Q: The target is a dehydrogenase from Oceanospirillaceae: MTDFYTYHLNLMKLAYNNLIKQPPFNDPAISADDAEFLEQFEALTKGFEKNETWAYEEGQLILSRLVRAYPHLVHLVARDLFWLFGGDCLHHMADEELERFAELDEARAEAERKGEPFDYLSERTRRFN

The starting minibinder is: SVTAAQHNRMSRLAYYYIRKALRKGEKTPEEVFNLAYEKFKDYLSEEFVENLTQAVVDFLRSE

Here is the predicted structure of the unmutated complex.
Amino acid sequence: MTDFYTYHLNLMKLAYNNLIKQPPFNDPAISADDAEFLEQFEALTKGFEKNETWAYEEGQLILSRLVRAYPHLVHLVARDLFWLFGGDCLHHMADEELERFAELDEARAEAERKGEPFDYLSERTRRFN
Amino acid sequence: SVTAAQHNRMSRLAYYYIRKALRKGEKTPEEVFNLAYEKFKDYLSEEFVENLTQAVVDFLRSE
């Protein structure tokens, strides 16, 4: 069983690990601006892990910067993270994608109201396959 | 009180609600916005209302 929090935290860690393997981030002469992006992404992961309130706003800014400055790498970041952070990130999501994520969130909310466990990974997999 | 996670969750659901309602084509953008404003009134902040507005703008741009 993988809950909502752990699921998204694992996706952030996965995204970071994939990004550091790609240009421009894998260059020994990485620019200050590119290094700052990686530092912000790592700090975001830690802030989200600690349930810091600023993480949602920062996540929106970081993913927006990814789309603008690193469009060739957007595919390495799960769409779930765009939904999670919301705000400006939602501009990049199709209506069908929004529907699936919203239905998944509503199903989780219903399980919480009933006091029932919700295996987020299993439900996400079922609804997107 | 509403946690940051819950506020954020409500904000993205409100975005979806507006997009879905506008896609049906049964209500004007103003009517849909006003329904969302009332439906999510417990979560309203400046940023939340901006998100509702953006959902309408994004829909109109996609048409």

A: All structures and binding changes here are computed predictions, not experimental observations.

Q: What does Y16V+L35A+Q54K do?

A: Predicted affinity increases, making this the current lead. Val16 keeps the tyrosine's contacts with target Leu98, Glu99 and Ala102 and adds Trp83, suggesting that a compact hydrophobic group fits well. Lys54 trades packing against target His91 for a salt bridge with Asp88. Position 35 makes no steady target contact. No single edit can take the credit.

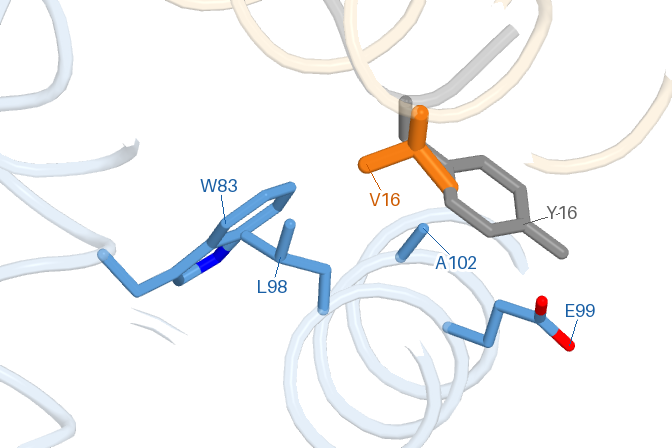
Y16V near target Trp83, Leu98, Glu99 and Ala102, with the old side chain gray, the new one orange and target residues blue. In every panel, a dashed line is a polar contact in that particular model; the text counts only contacts that most of the models share.

Q: And adding A5P+K27L?

A: The variant comes out ahead in the prediction and becomes the current lead. Pro5 retains alanine's contact with target Tyr56 and also reaches Thr53. Proline is often tolerated near the start of a helix, though Leu27, in a loop without steady target contact, could also contribute.

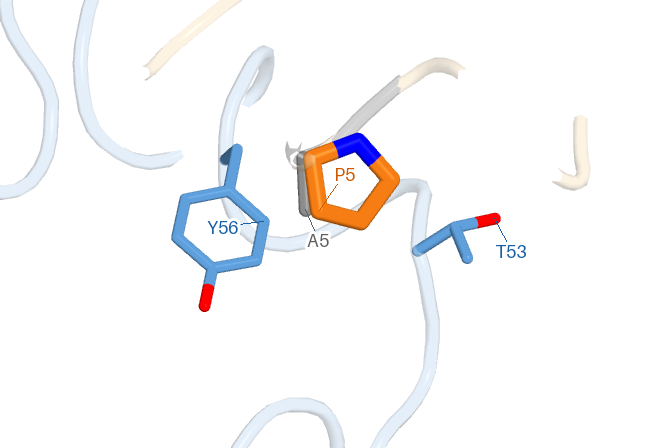
A5P beside target Thr53 and Tyr56.

Q: What about R19E+K20Y+R23Y?

A: Predicted binding is much weaker, with no reliable placement of the binder. Arg19 formed a salt bridge with target Asp95, and Arg23 with both Asp95 and Glu99, while Lys20 only grazed Glu99. Removing three positive charges and adding a negative one probably suits this acidic patch poorly.

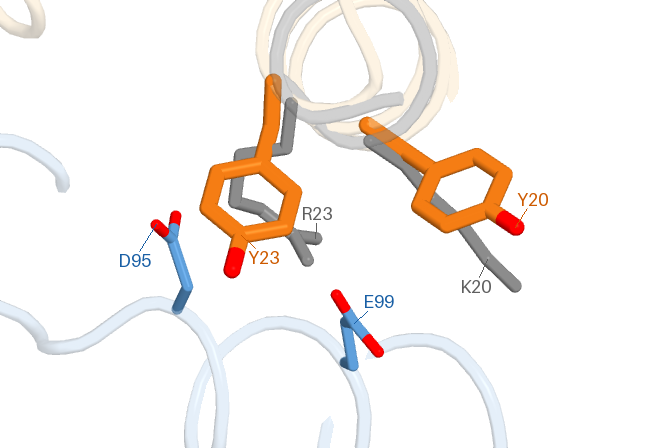
R23Y and K20Y, overlaid on the earlier pose, near target Asp95 and Glu99.

Q: How does R12Q+L13I+K20V fare?

A: It brings a large predicted loss, and the binder shifts. Arg12 lay against target Trp83, Leu84, Gly86 and Leu90 and hydrogen-bonded to the Leu84 backbone. The shorter Gln12 bonds to the Trp83 backbone instead and packs only against Trp83 and Leu90. Ile13 and Val20 gain contacts, but these are nonpolar groups meeting acidic target residues, probably poor compensation.

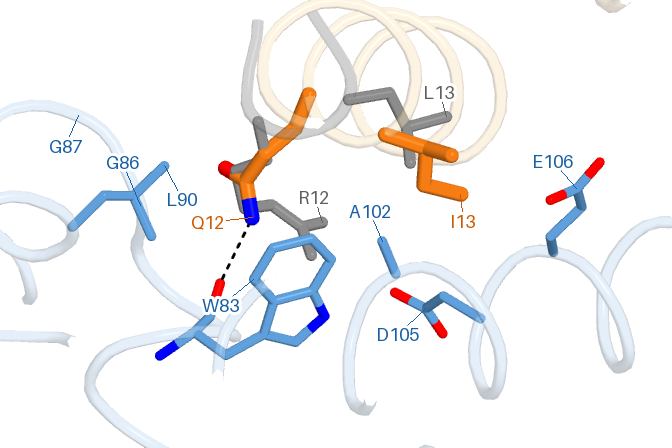
R12Q and L13I around target Trp83, Leu90, Ala102 and Asp105.

Q: Next, R19K+R23W+K54H?

A: Predicted affinity decreases sharply, and no dependable pose emerges. All three original residues made salt bridges, to target Asp95, Glu99 or Asp88. Only Lys19 remains reliably positive, so lost charge pairing is a plausible cause.

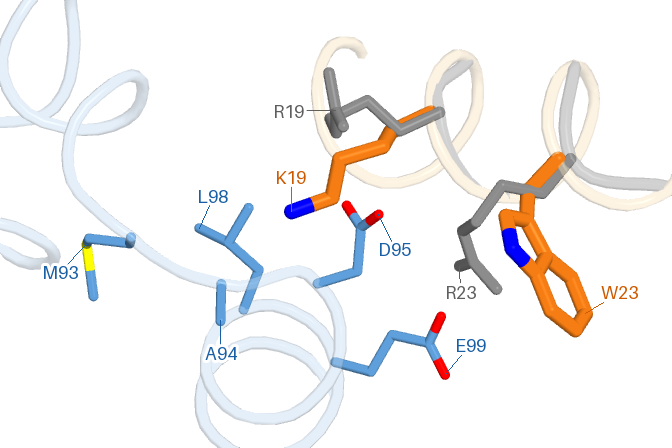
R19K and R23W, superimposed on the earlier pose, near target Asp95 and Glu99.

Q: What happens with P5A+V16Y+K54Q?

A: This falls far behind in the prediction. Restoring these starting residues costs position 5 its contact with target Thr53, position 16 its contact with Trp83, and position 54 its bridge to Asp88. Ala35 and Leu27 are still present, so they seem insufficient to sustain the earlier gains alone.

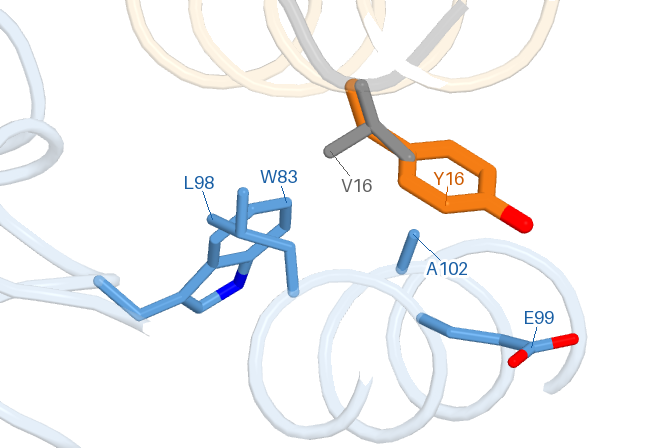
V16Y beside target Trp83, Leu98, Glu99 and Ala102.

Q: And V16I+R19I?

A: The predicted loss is large. The binder moves, and Ile16 keeps target Trp83 and Leu98 but loses Glu99 and Ala102. Ile19 rests against target Leu90 and His91 and cannot replace arginine's bridge to Asp95. Either the added bulk at 16 or the missing charge at 19 could be responsible.

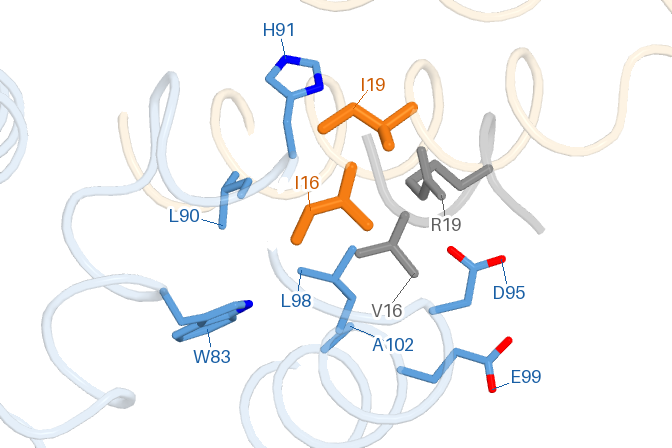
V16I and R19I among target Trp83, Leu90, His91, Asp95 and Leu98.

Q: What comes of Y15M+R23A+D58Q?

A: Predicted binding is far weaker, and the binder's position becomes uncertain. The edits remove Tyr15's ring from target Leu90, His91 and Leu98, eliminate Arg23's salt bridges, and replace Asp58, which hydrogen-bonded to His91. Disturbing several supports together may explain it.

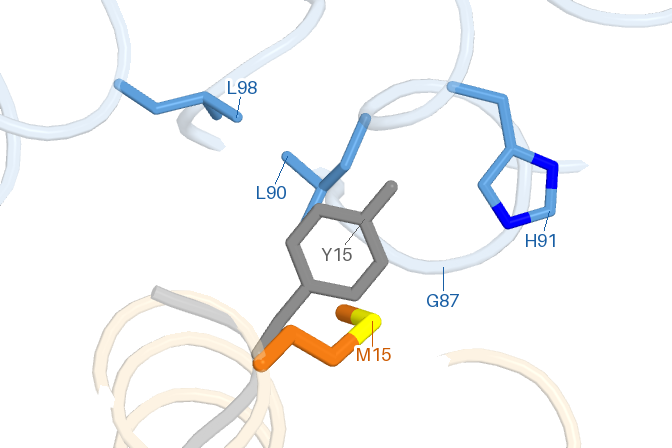
Y15M, laid onto the earlier pose, near target Leu90, His91 and Leu98.

Q: How about N8A+R19K+R23Y?

A: Predicted affinity decreases steeply, without a trustworthy pose. Alanine's side chain cannot make Asn8's hydrogen bond to the backbone of target Phe85. Both arginines facing target Asp95 are also gone, and lysine at 19 is not enough to rescue this combination.

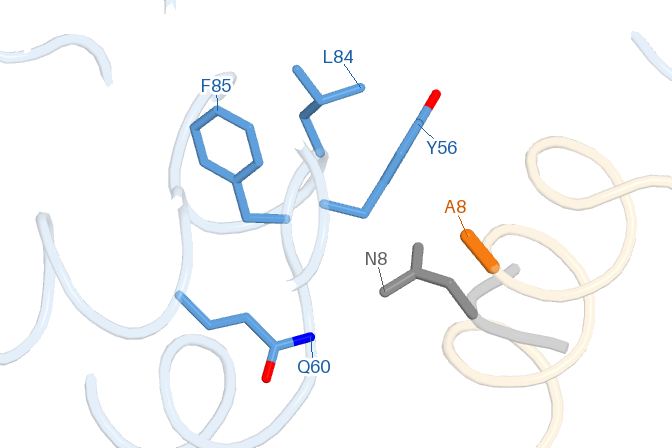
N8A near target Tyr56, Gln60, Leu84 and Phe85.

Q: What does Q6E+E30Q+A55S give?

A: A predicted gain, so this is now the current lead. Ala55 had no steady target contact, whereas serine's hydroxyl hydrogen-bonds to target Asp88 and His91. Binder Arg12 also regains a salt bridge with target Asp105, and Asn8's backbone partner switches from Phe85 to Leu84. Ser55 is the likeliest contributor, but the charge changes at 6 and 30, which lack steady target contacts, may matter too.

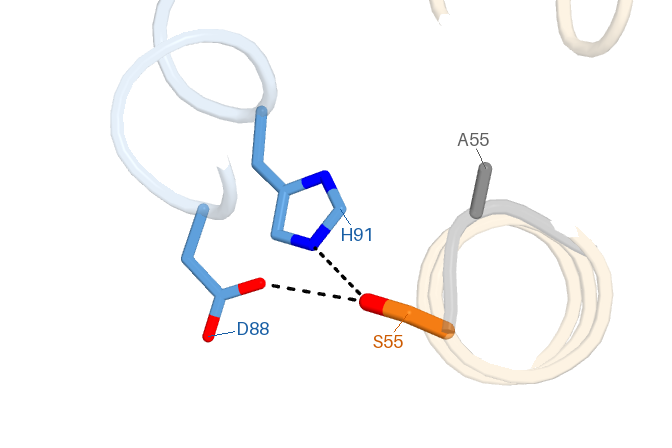
A55S beside target Asp88 and His91, with the old binder laid onto the new pose.

Q: And Y15Q+R19F+S55A?

A: Predicted binding is much weaker, with no convincing placement. In the current lead, Tyr15 both packs against and hydrogen-bonds to target His91, while Arg19 bridges to Asp95 and bonds to the Leu90 and Met93 backbones. Glutamine lacks the ring, phenylalanine the charge and hydrogen-bond donors, and alanine Ser55's hydroxyl, which probably dismantles this network.

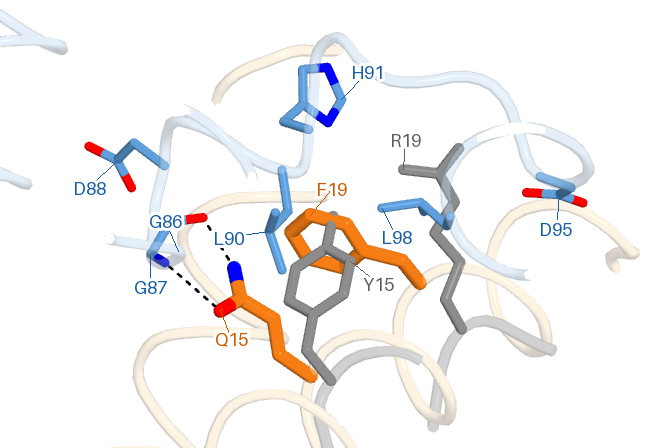
Y15Q and R19F near target Leu90, His91, Asp95 and Leu98.

Q: Where does A4Q+R12V+Y15L land?

A: Far behind in the prediction, with a shifted pose. Gln4 loses alanine's packing against target Thr53 and Tyr56. Val12 still touches target Trp83 but gives up arginine's backbone hydrogen bonds and Asp105 bridge. Leu15 only brushes tyrosine's former partners. Hydrophobicity alone seems a poor substitute for reach and polar groups here.

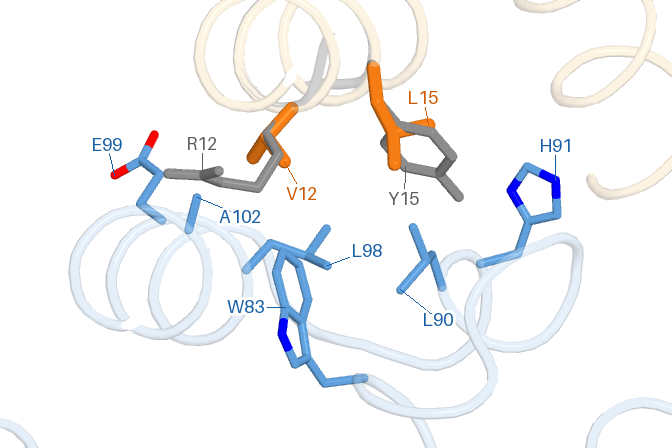
R12V and Y15L near target Trp83, Leu90, His91 and Leu98, with the old binder overlaid on the new pose.

Q: What about N8E+R19N+F59I?

A: There is a large predicted loss. Glu8 gives up packing against target Tyr56 and cannot donate asparagine's hydrogen bond to the Leu84 backbone. Asn19 hydrogen-bonds to target Asp95 but lacks arginine's salt bridge and backbone bonds. Ile59 touches target His91 as phenylalanine did, so suspicion falls mainly on the other two.

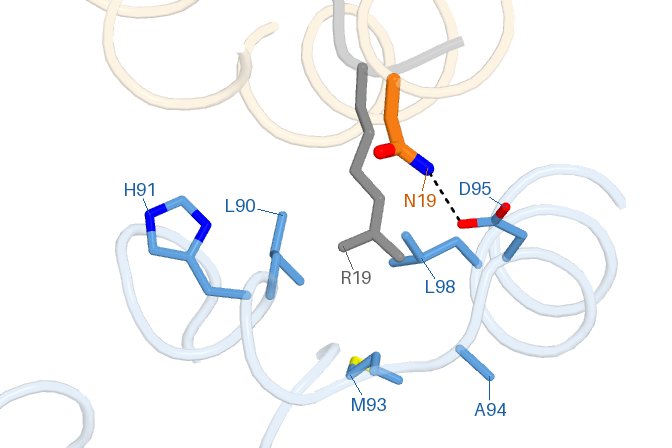
R19N near target Leu90, Met93, Asp95 and Leu98.

Q: And P5Y+N8Y+V56H?

A: Predicted affinity decreases. Binder Tyr5 reaches target Arg108, where proline had only glancing contacts elsewhere. Tyr8 stays against target Tyr56 but swaps the Leu84 backbone bond for one to Glu57. Binder position 56 grazes target His91 either way. The new hydrogen bonds may not repay the lost one, though the contacts leave the cause open.

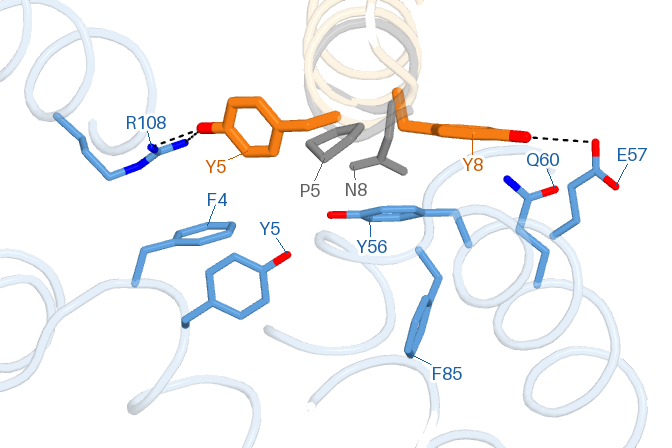
N8Y and P5Y near target Tyr56, Glu57 and Arg108.

Q: How does A4F+P5L compare?

A: Predicted binding is essentially unchanged, and the current lead stays. Phe4 meets target Thr53 and Tyr56 as alanine did, and Leu5 settles against Tyr56. Binder Asn8 and Ser55 each lose a hydrogen bond, perhaps offsetting any benefit from the larger side chains.

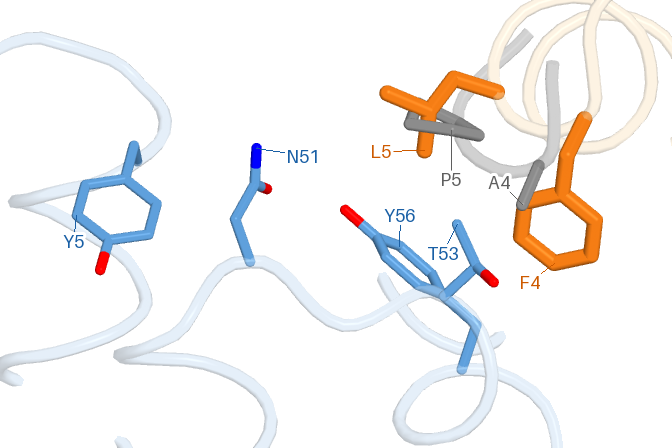
A4F and P5L beside target Thr53 and Tyr56.

Q: What does L13Y+F59R do?

A: It comes out far behind in the prediction. Leu13 touched only target Ala102, while Tyr13 also meets Trp83, Asp105 and Glu106. However, binder Arg9 loses its bridge to Asp105 and Val16 its contact with Ala102, suggesting crowding. Arg59 still lies against target His91, but its added charge could also matter.

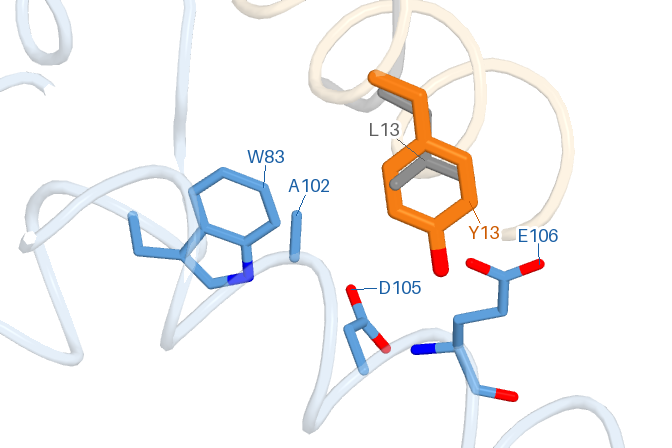
L13Y among target Trp83, Ala102, Asp105 and Glu106.

Q: Which design is best overall?

A: The one combining A5P+Q6E+Y16V+K27L+E30Q+L35A+Q54K+A55S, whose predicted binding is much stronger than the start's: SVTAPEHNRMSRLAYVYIRKALRKGELTPQEVFNAAYEKFKDYLSEEFVENLTKSVVDFLRSE

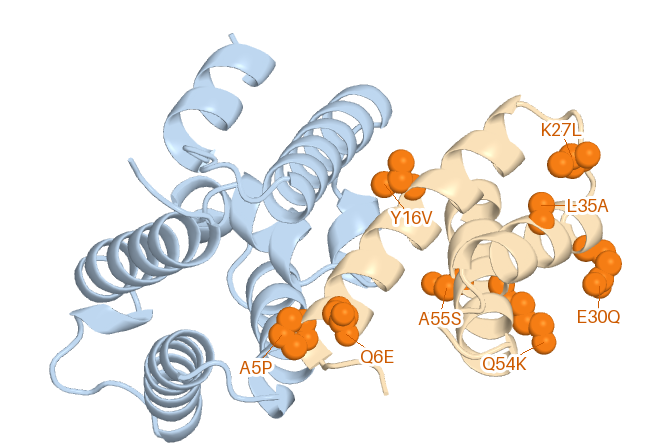
The final complex, with the target pale blue, the binder pale orange and side chains that differ from the start as orange spheres.

Q: What does this target want from a binder?

A: The predictions favor a first helix with a hydrophobic center flanked by positive charges. Compact Val16 and Leu13 cover the target's Trp83, Leu98 and Ala102 patch, and aromatic Tyr15 lies against Leu90 and His91. Binder Arg9 and Arg12 pair with target Asp105, Arg19 and Arg23 with Asp95, and Lys20 with Glu99. Asn8, Arg12 and Arg19 also donate hydrogen bonds to the target's backbone.

On the binder's third helix, the predictions favor small, polar Ser55 facing target Asp88 and His91, with Phe59 alongside. Lys54 is retained, although its Asp88 bridge does not persist in the final model. Binder positions 4 and 5 tolerate larger hydrophobic groups without a predicted gain.

The predictions argue against replacing Arg12, Arg19 or Arg23, removing Tyr15's ring or Asn8's amide, and adding bulk at 13 or 16. Because every variant combines edits, each individual preference remains an inference.